# Side-chain changes in a minibinder against macrophage migration inhibitory factor

The surface that this binder covers on macrophage migration inhibitory factor is built mostly from loops, with contributions from a helix and a strand. It presents a tyrosine, a tryptophan and a phenylalanine, along with a proline, an isoleucine and two positively charged lysines. The binder is a helical miniprotein of 94 residues.

Target sequence: MPMFIVNTNVPRASVPEGFLSELTQQLAQATGKPAQYIAVHVVPDQLMTFSGTSDPCALCSLHSIGKIGGAQNRNYSKLLCGLLSDRLHISPDRVYINYYDMNAANVGWNGSTFA

Starting binder sequence: SYYQGYDGNHTEEDYEKFDRMAERFMRHINYGHELLRQYKNTSSRRKKRRIARKLRKLVRKLRRMLRPYEGYNGQEELQVDFKALASFVNNAVN

A model of the two together, with the target as the first chain:
């Protein structure tokens, strides 16, 4: 149940077609979850600063039931910062990603929880 | 790897077996989603019935694969993946 959210000051016009699909596919490979289980949300045009400036930046979160941990998170950070740099032209040192290992009881889907 | 640590009730060899099962399990999950794609993309009633039978058998097999590993660290993740596939199958073919 990976859910990835990007909040960024990058304009919507700068978000390439297929970016959401690429994030989905890459997260499926990295998490080992089917692409069908992944949700991605990109929120452009946000009022943001990072280190006191308005240069391109992003604040992100990855929530998942499992697949969150020290080595895995380092791999996710490399992958996701690479995509944000390559596709949105955001420097990796201007990205924060928070990782959340979710209890199945705290994730709702299809009218219930995953518990 | 689906191994997340020893739980004090199982050996390292038990978790090696669990990891091999988890790899097979996830291959079957991905195959199930491929079958769902095929089901959606065909207009042939004969093909749809054949795929539906395969999907129902797959759901039963996946449920059986998990049962011996109740209580293992990491088994809950596989249950989540199974519940999602089973729901997609039910909505499509039942």
């Amino acid at each position: 149940m990976p859910m990835f959210i990007v909040n960024t000051n990058v304009p919507r016009a700068s978000v390439p077609e297929g970016f959401l699909s690429e994030l989905t596919q890459q997260l499926a490979q990295a998490t080992g979850k089917p692409a069908q289980y992944i949700a991605v949300h990109v929120v452009p045009d946000q009022l943001m600063t990072f280190s006191g400036t308005s240069d391109p930046c992003a604040l992100c979160s990855l929530h998942s039931i499992g697949k969150i941990g020290g080595a895995q998170n380092r791999n996710y950070s490399k992958l996701l910062c690479g995509l944000l740099s390559d596709r949105l032209h955001i420097s990796p040192d201007r990205v924060y990603i928070n990782y959340y290992d979710m209890n199945a009881a705290n994730v709702g889907w299809n009218g219930s929880t995953f518990a | 790897s689906y191994y997340q640590g020893y739980d004090g009730n199982h050996t390292e060899e038990d978790y090696e077996k669990f990891d091999r099962m988890a790899e097979r399990f996830m291959r079957h999950i991905n195959y199930g989603h491929e079958l769902l794609r095929q089901y959606k993309n065909t207009s042939s009633r004969r093909k749809k019935r054949r795929i539906a039978r395969k999907l129902r058998k797959l759901v039963r097999k996946l449920r059986r694969m998990l049962r011996p590993y109740e209580g293992y660290n990491g088994q809950e993740e596989l249950q989540v993946d199974f519940k999602a596939l089973a729901s997609f199958v039910n909505n499509a073919v039942n």

All structures and binding outcomes here are computed, so they are plausible estimates and not measurements.

In the starting model, helix 3 of the binder supplies most of the interface. Its Glu77 and Asp81 form salt bridges with target lysines, Val80 rests on nonpolar target residues, and Ala84, Ser87 and Phe88 cover the target's Tyr37 and Trp109 between them. Helix 1 adds Ile29 and His33, which lie against target Pro34 and its neighbours. Each variant is made from, and compared with, the parent sequence, meaning the best design up to that point.

## p.Leu85Gln

The p.Leu85Gln variant is predicted to bind the target less well than the parent sequence. Binder Leu85, in helix 3, hydrogen-bonds through its backbone to target Tyr37. With glutamine there, the binder cannot be placed reliably on the target. Glutamine has the same backbone atoms, so the cost may be indirect, with leucine's nonpolar side chain helping to hold the helix in position. Leu85 stays.

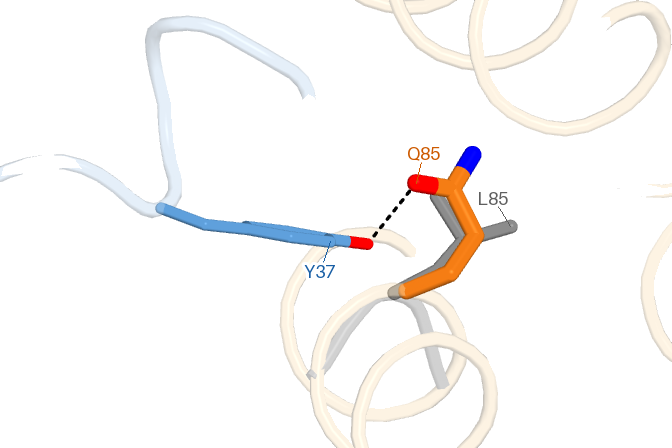
Binder change p.Leu85Gln, with the old side chain in gray, the new one in orange and target Tyr37 in blue. Throughout, dashed lines are the polar contacts of just the one model drawn; a bond that most other predictions lack is treated as absent in the text.

## p.Asp81Trp

The computed effect of p.Asp81Trp on binding is strongly detrimental. Binder Asp81, in helix 3, lies against target Lys33 and Tyr37, forming a salt bridge with the lysine and a backbone hydrogen bond to the tyrosine. The variant yields no trustworthy complex. Tryptophan removes the negative charge and adds much bulk, and either could be responsible. The change is dropped.

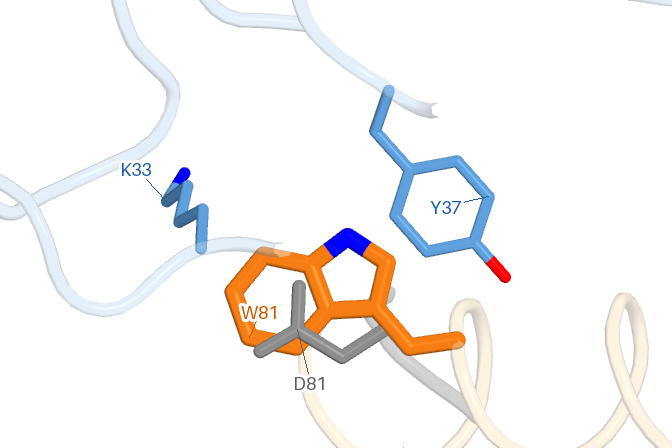
Binder change p.Asp81Trp beside target Lys33 and Tyr37.

## p.His33Val

Modelling p.His33Val suggests better binding to the target. Binder His33, in helix 1, touches target Pro34, Gln36 and Tyr37 and hydrogen-bonds to the tyrosine. Valine keeps the contacts with Pro34 and Gln36 and no longer reaches Tyr37. A compact hydrocarbon may suit the proline ring better than histidine does, since a polar group must shed water to enter an interface and a hydrogen bond does not always repay that cost. Val33 joins the parent sequence.

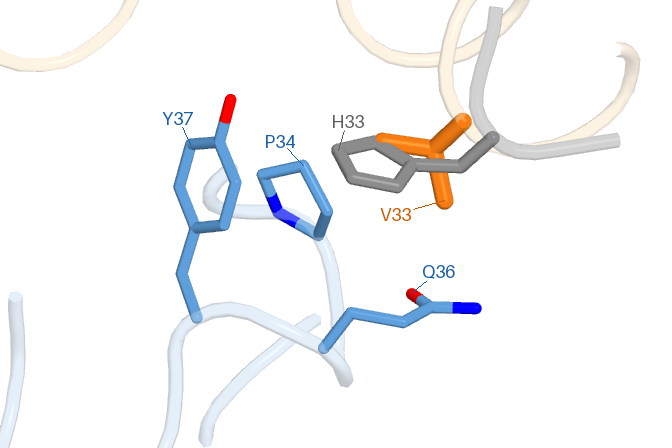
Binder change p.His33Val with target Pro34, Gln36 and Tyr37.

## p.Leu85Ile

For binding to the target, p.Leu85Ile is predicted to be highly detrimental. The parent has the backbone hydrogen bond from binder Leu85 to target Tyr37, whereas the variant's position is too uncertain for contacts to be assigned. Isoleucine matches leucine in size and nonpolar character but branches next to the backbone, which suggests that shape or helix stability matters here. Leucine is retained.

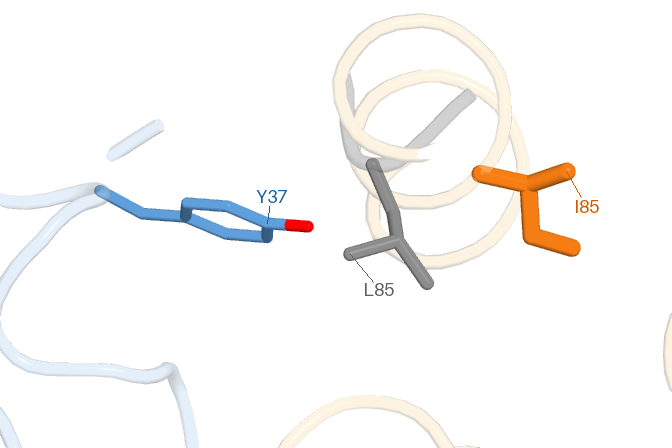
Binder change p.Leu85Ile near target Tyr37, with the variant laid onto the parent's pose.

## p.Asp81Ser

Between p.Asp81Ser and the parent sequence, the predicted binding advantage lies heavily with the parent. Serine is small and polar but cannot reproduce binder Asp81's salt bridge to target Lys33, and no dependable binding arrangement emerges. Since a small replacement also fares badly, excess bulk alone is unlikely to explain this position's sensitivity. Asp81 stays.

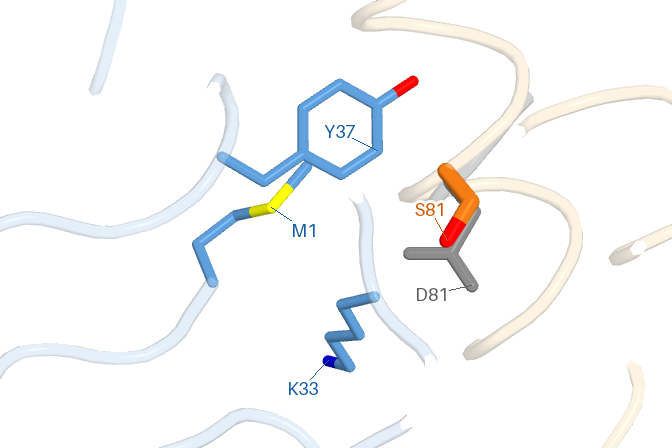
Binder change p.Asp81Ser with target Met1, Lys33 and Tyr37.

## p.Asp81Tyr

For the p.Asp81Tyr variant, the modelled interface is far weaker. An aromatic ring could in principle stack on target Tyr37, which binder Asp81 already touches, but the variant has no credible docked structure to support that idea. Tyrosine's neutral hydroxyl is probably a poor substitute for a carboxylate beside target Lys33. The parent sequence is unchanged.

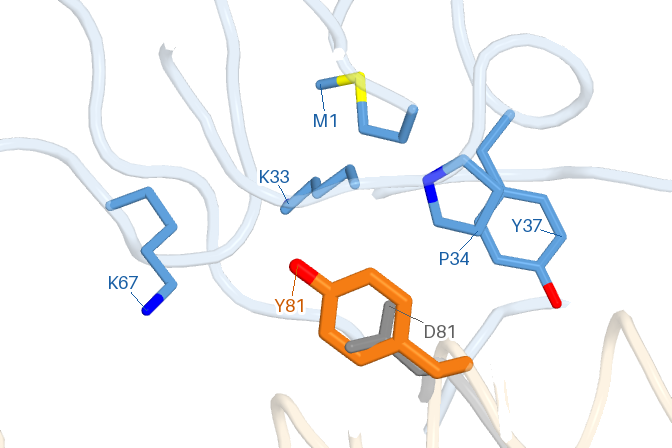
Binder change p.Asp81Tyr among target Met1, Lys33, Pro34, Tyr37 and Lys67.

## p.Asp81Ile

The expected effect of p.Asp81Ile on binding is severely detrimental. Where binder Asp81 pairs with target Lys33, isoleucine offers only hydrocarbon, and the binder's placement becomes uncertain. In the parent's arrangement, it would presumably leave the lysine's charge less well compensated. The change is set aside.

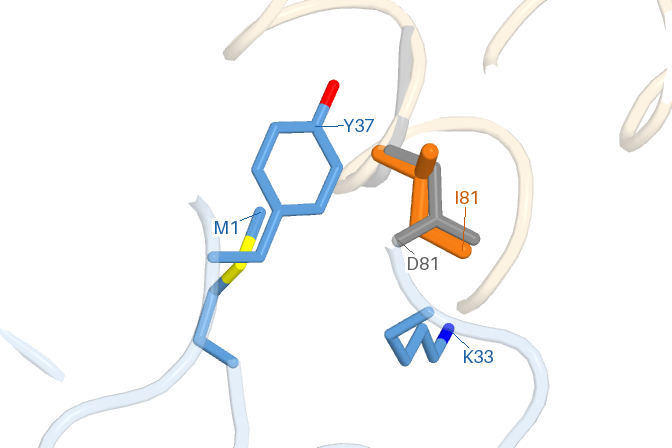
Binder change p.Asp81Ile superimposed on the parent's pose, with target Met1, Lys33 and Tyr37.

## p.Asp81Gln

The prediction for p.Asp81Gln suggests much poorer binding. Glutamine can form hydrogen bonds, but it is neutral and longer than binder Asp81, and it gives no reliable complex. Polarity alone does not appear to replace the aspartate's fit against target Lys33 and Tyr37, so the aspartate remains.

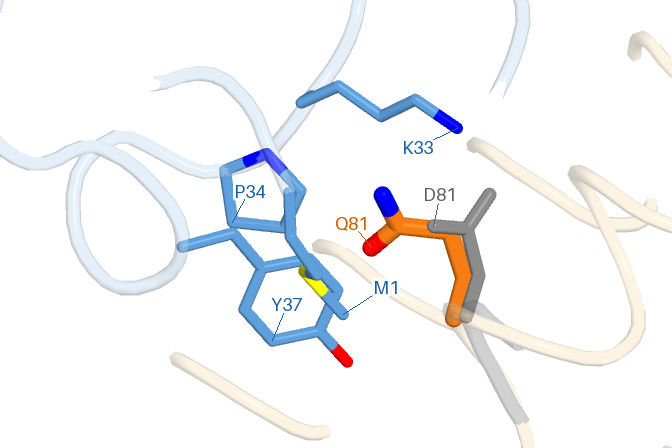
Binder change p.Asp81Gln laid onto the parent's pose, with target Met1, Lys33, Pro34 and Tyr37.

## p.Asp81Val

For predicted binding, p.Asp81Val is very harmful. Valine is close to binder Asp81 in size, yet it cannot form the salt bridge to target Lys33, and how the variant sits on the target is unresolved. Filling roughly the same space seems insufficient. Valine is not carried forward.

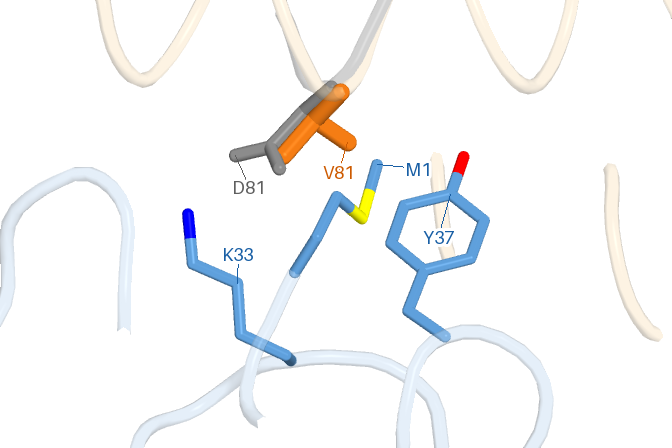
Binder change p.Asp81Val overlaid on the parent's pose, beside target Met1, Lys33 and Tyr37.

## p.Val33Tyr

Comparing p.Val33Tyr with the parent sequence gives the parent the advantage in computed binding. Binder Val33 touches target Pro34 and Gln36. Tyrosine keeps both and adds packing and a hydrogen bond with target Tyr37, much as histidine does in the starting design.

Elsewhere, binder Ile29 and Phe88 lose contact with target Tyr37, and binder Glu77 loses contact with target Gly66. The large ring may gain its own interactions by disturbing those of other residues. Val33 stays.

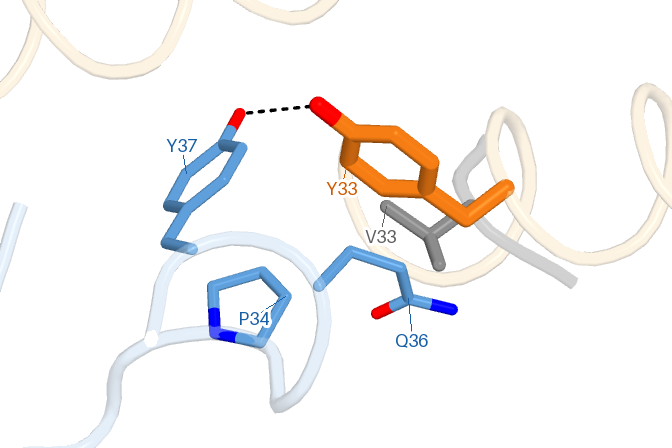
Binder change p.Val33Tyr against target Pro34, Gln36 and Tyr37.

## p.Ser87Thr

The p.Ser87Thr variant is predicted to bind the target better. Binder Ser87, in helix 3, rests on target Trp109 and hydrogen-bonds to target Asn110. Threonine keeps the tryptophan contact and loses the hydrogen bond. Its extra methyl group may give a snugger fit against the indole ring, although the contacts alone do not explain the gain. Thr87 is carried forward with Val33.

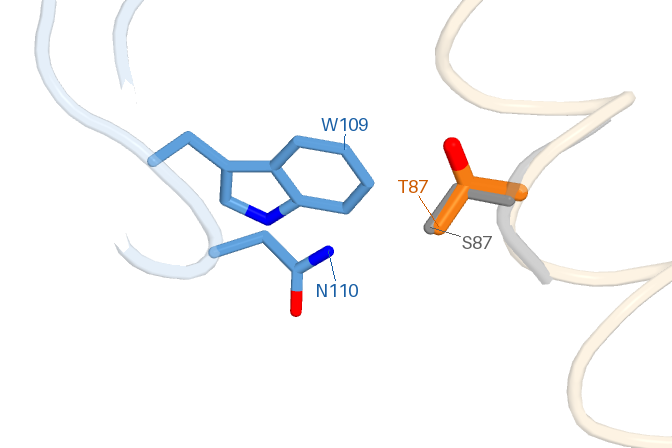
Binder change p.Ser87Thr beside target Trp109 and Asn110.

## p.Val33Thr

The modelled effect of p.Val33Thr on binding is strongly detrimental. Binder Val33 meets both Pro34 and Gln36 of the target, while threonine meets only Pro34. Binder Glu77 also loses its contact with target Gly66. Threonine has nearly valine's shape, with a hydroxyl in place of a methyl, so the result points to a preference for a fully nonpolar side chain. Valine is retained.

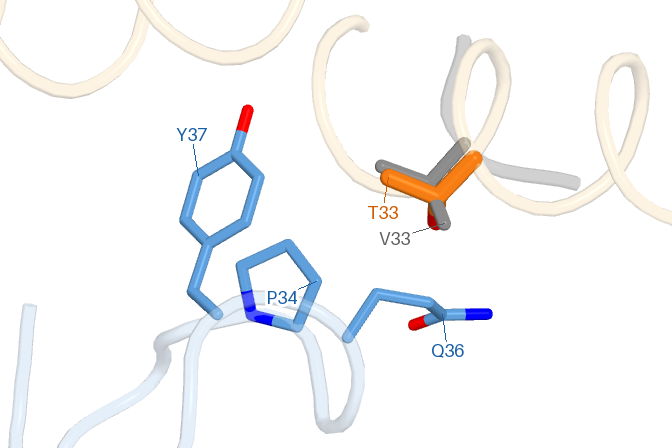
Binder change p.Val33Thr with target Pro34, Gln36 and Tyr37.

## p.Asp81Leu

Modelling p.Asp81Leu suggests far poorer binding to the target. Leucine branches at the same carbon as aspartate and is well suited to helices, yet the variant finds no convincing position on the target. The feature it lacks, like every other replacement for binder Asp81, is the negative charge that pairs with target Lys33. That makes the salt bridge the likeliest reason for the position's sensitivity, and Asp81 stays.

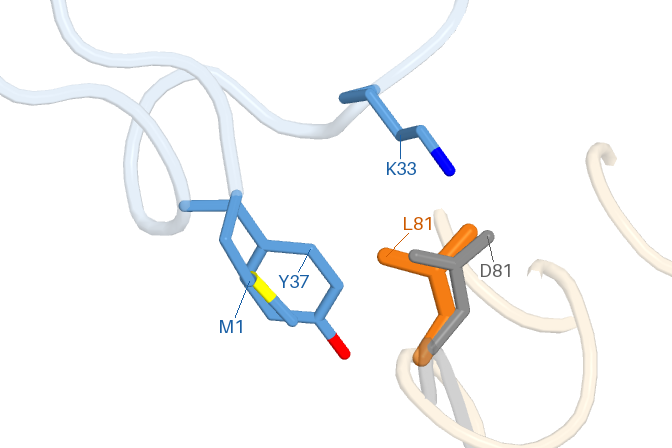
Binder change p.Asp81Leu laid onto the parent's pose, with target Met1, Lys33 and Tyr37.

## p.Val80Leu

For binding to the target, p.Val80Leu is computed to be highly detrimental. Binder Val80, in helix 3, nestles against target Met1, Ile65 and Phe114. Leucine is also nonpolar, but the resulting complex is too uncertain to interpret. Its extra carbon and longer reach may be a poor fit for the space among these residues. The parent sequence keeps Val80.

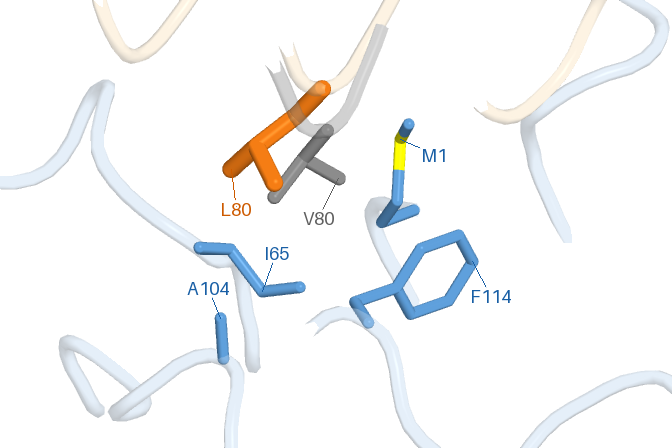
Binder change p.Val80Leu among target Met1, Ile65, Ala104 and Phe114.

## p.Tyr72Phe and p.Ala84Met

With p.Tyr72Phe and p.Ala84Met together, the variant has the predicted binding advantage over the parent sequence. Binder position 72 lies in a loop and makes no persistent target contact as either residue. Binder Ala84, in helix 3, touches only target Tyr37 in this parent, whereas methionine spans Tyr37, Trp109 and Phe114. Binder Glu77 also gains packing against target Lys33, while binder Val80 and Lys83 lose their contacts with target Met1 and Phe114, respectively.

Methionine's flexible chain and polarizable sulfur suit aromatic surroundings, making it a plausible source of the gain. Neither change is tested alone, however, so the credit belongs to the pair. Both join the parent sequence.

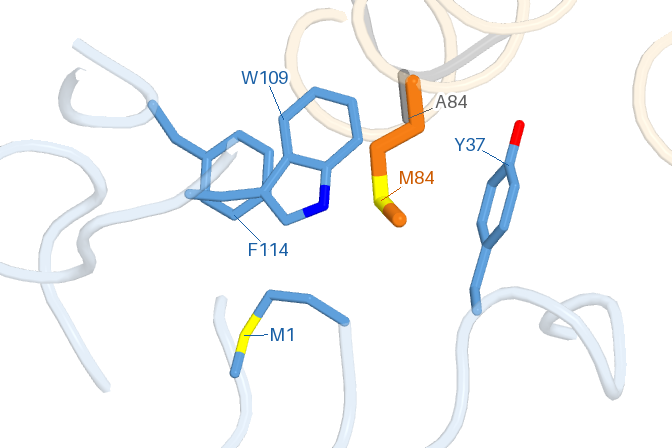
Binder change p.Ala84Met with target Met1, Tyr37, Trp109 and Phe114.

## p.Met84Arg

For the p.Met84Arg variant, the interface is expected to be much weaker. Like binder Met84, arginine lies against target Tyr37 and Trp109, and it adds hydrogen bonds to the backbone of target Gln36 and Tyr37. It loses target Phe114, however, and binder Phe88 no longer touches target Tyr37. The new bonds probably cannot offset the reduced packing and the cost of partly burying a charge. Met84 stays.

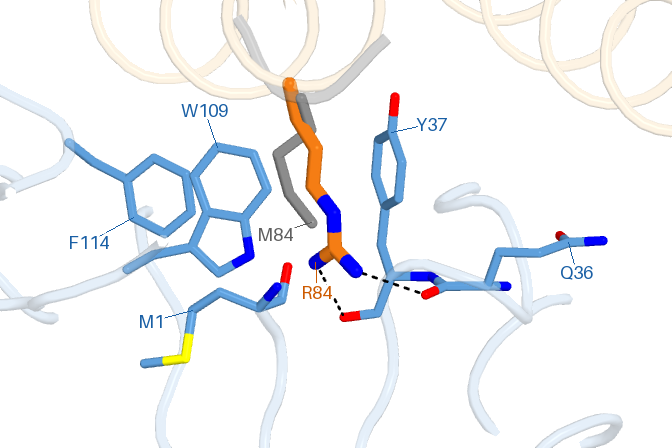
Binder change p.Met84Arg among target Met1, Gln36, Tyr37, Trp109 and Phe114.

## p.Glu77His

The predicted effect of p.Glu77His on binding is severely detrimental. Binder Glu77, in helix 3, touches target Lys33, Gly66 and Lys67 and forms salt bridges with both lysines. Histidine rests on target Ile65 and Gly66 and forms neither bridge. The hydrogen bond from binder Tyr2 to target Lys67 also disappears, while binder Asn30 gains one to the backbone of target Gly32. Lost charge pairing is the likeliest cause, and glutamate is retained.

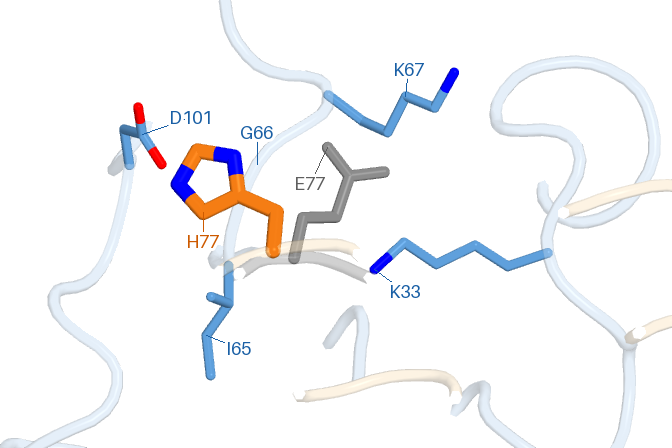
Binder change p.Glu77His with target Lys33, Ile65, Gly66, Lys67 and Asp101.

## p.Val33Leu

The prediction for p.Val33Leu suggests essentially unchanged binding. Leucine keeps binder Val33's contacts with target Pro34 and Gln36 and also reaches Tyr37. Target Pro34 meanwhile trades its contact with binder Ile29 for one with binder Met26. This site seems to accept a somewhat larger side chain if it is aliphatic, and touching Tyr37 need not be harmful in itself. With no clear gain, Val33 stays.

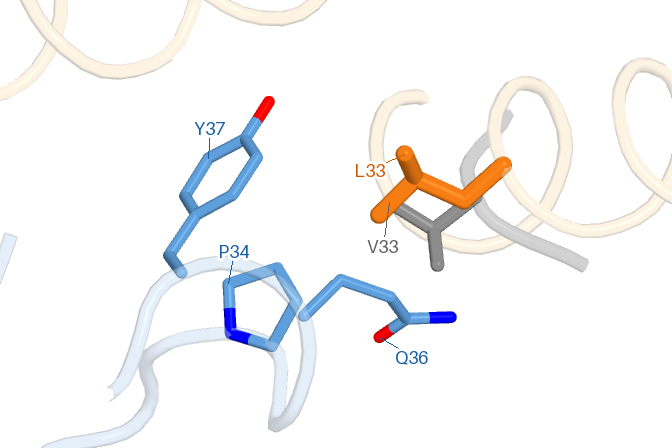
Binder change p.Val33Leu beside target Pro34, Gln36 and Tyr37.

## p.Val80Leu in the Phe72 and Met84 background

For modelled binding, p.Val80Leu is strongly detrimental in this parent sequence too. Here the variant can be placed on the target, and leucine touches target Ile65 and Phe114 just as binder Val80 does. The only contact lost is the hydrogen bond from binder Tyr2 to target Lys67. The longer side chain may shift the binder slightly, but the contacts do not account for so large a penalty. Val80 is retained.

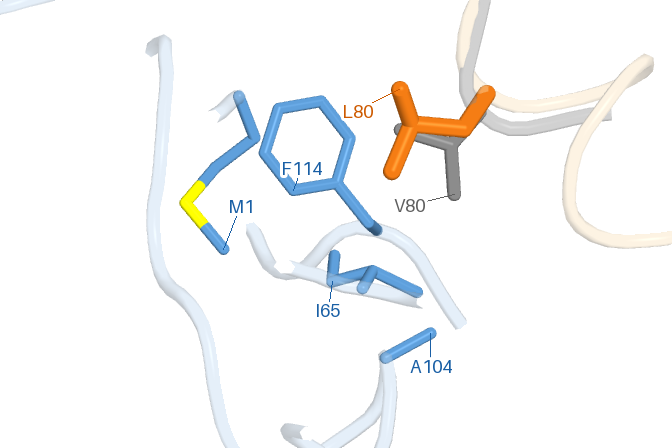
Binder change p.Val80Leu with target Met1, Ile65, Ala104 and Phe114.

## The design with p.His33Val, p.Tyr72Phe, p.Ala84Met and p.Ser87Thr

The best design of the series carries these four changes. It is predicted to bind far better than the starting design, and its interface is modelled with confidence.

Final binder sequence: SYYQGYDGNHTEEDYEKFDRMAERFMRHINYGVELLRQYKNTSSRRKKRRIARKLRKLVRKLRRMLRPYEGFNGQEELQVDFKMLATFVNNAVN

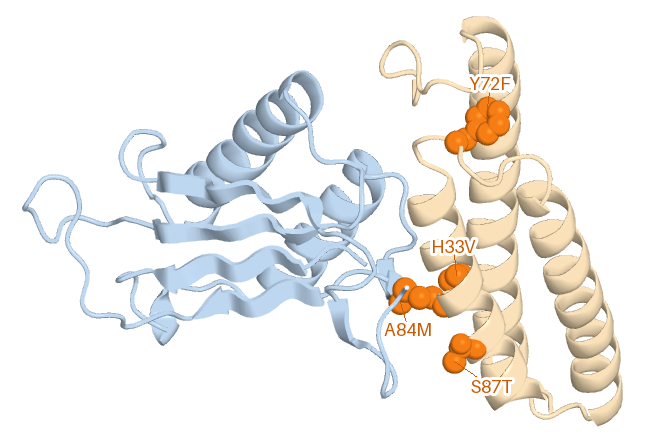
The whole final complex, with the target in pale blue, the binder in pale orange and the side chains that differ from the start as orange spheres.

## What this target wants from a binder

The predictions favor acidic side chains facing the target's lysines. Binder Glu77 pairs with target Lys33 and Lys67, and binder Asp81 pairs with target Lys33 while lying against Tyr37. Every replacement tried at these positions removes the negative charge and is predicted to bind far worse. Swapping one acid for the other is untested.

Around those charges, the predictions favor nonpolar packing of the right shape. Binder position 80 does better with valine than leucine against target Ile65 and Phe114. Methionine at binder position 84, favored together with Phe72, reaches target Tyr37, Trp109 and Phe114, and threonine is preferred to serine at position 87 over target Trp109. Binder position 33 calls for valine or leucine against target Pro34 and Gln36. Position 85 does best with leucine, although its contact with the target is through the backbone. Binder Tyr2, Met26, Ile29 and Phe88 also take part in the final interface, but no variant probes them.

The predictions argue against neutralizing either acid, lengthening binder Val80, placing arginine at position 84, using histidine, tyrosine or threonine at position 33, and exchanging Leu85 for glutamine or isoleucine. They also give little reward for extra hydrogen bonds: at binder positions 33, 84 and 87, the favored side chain simply packs against the target and outranks an alternative that hydrogen-bonds to it.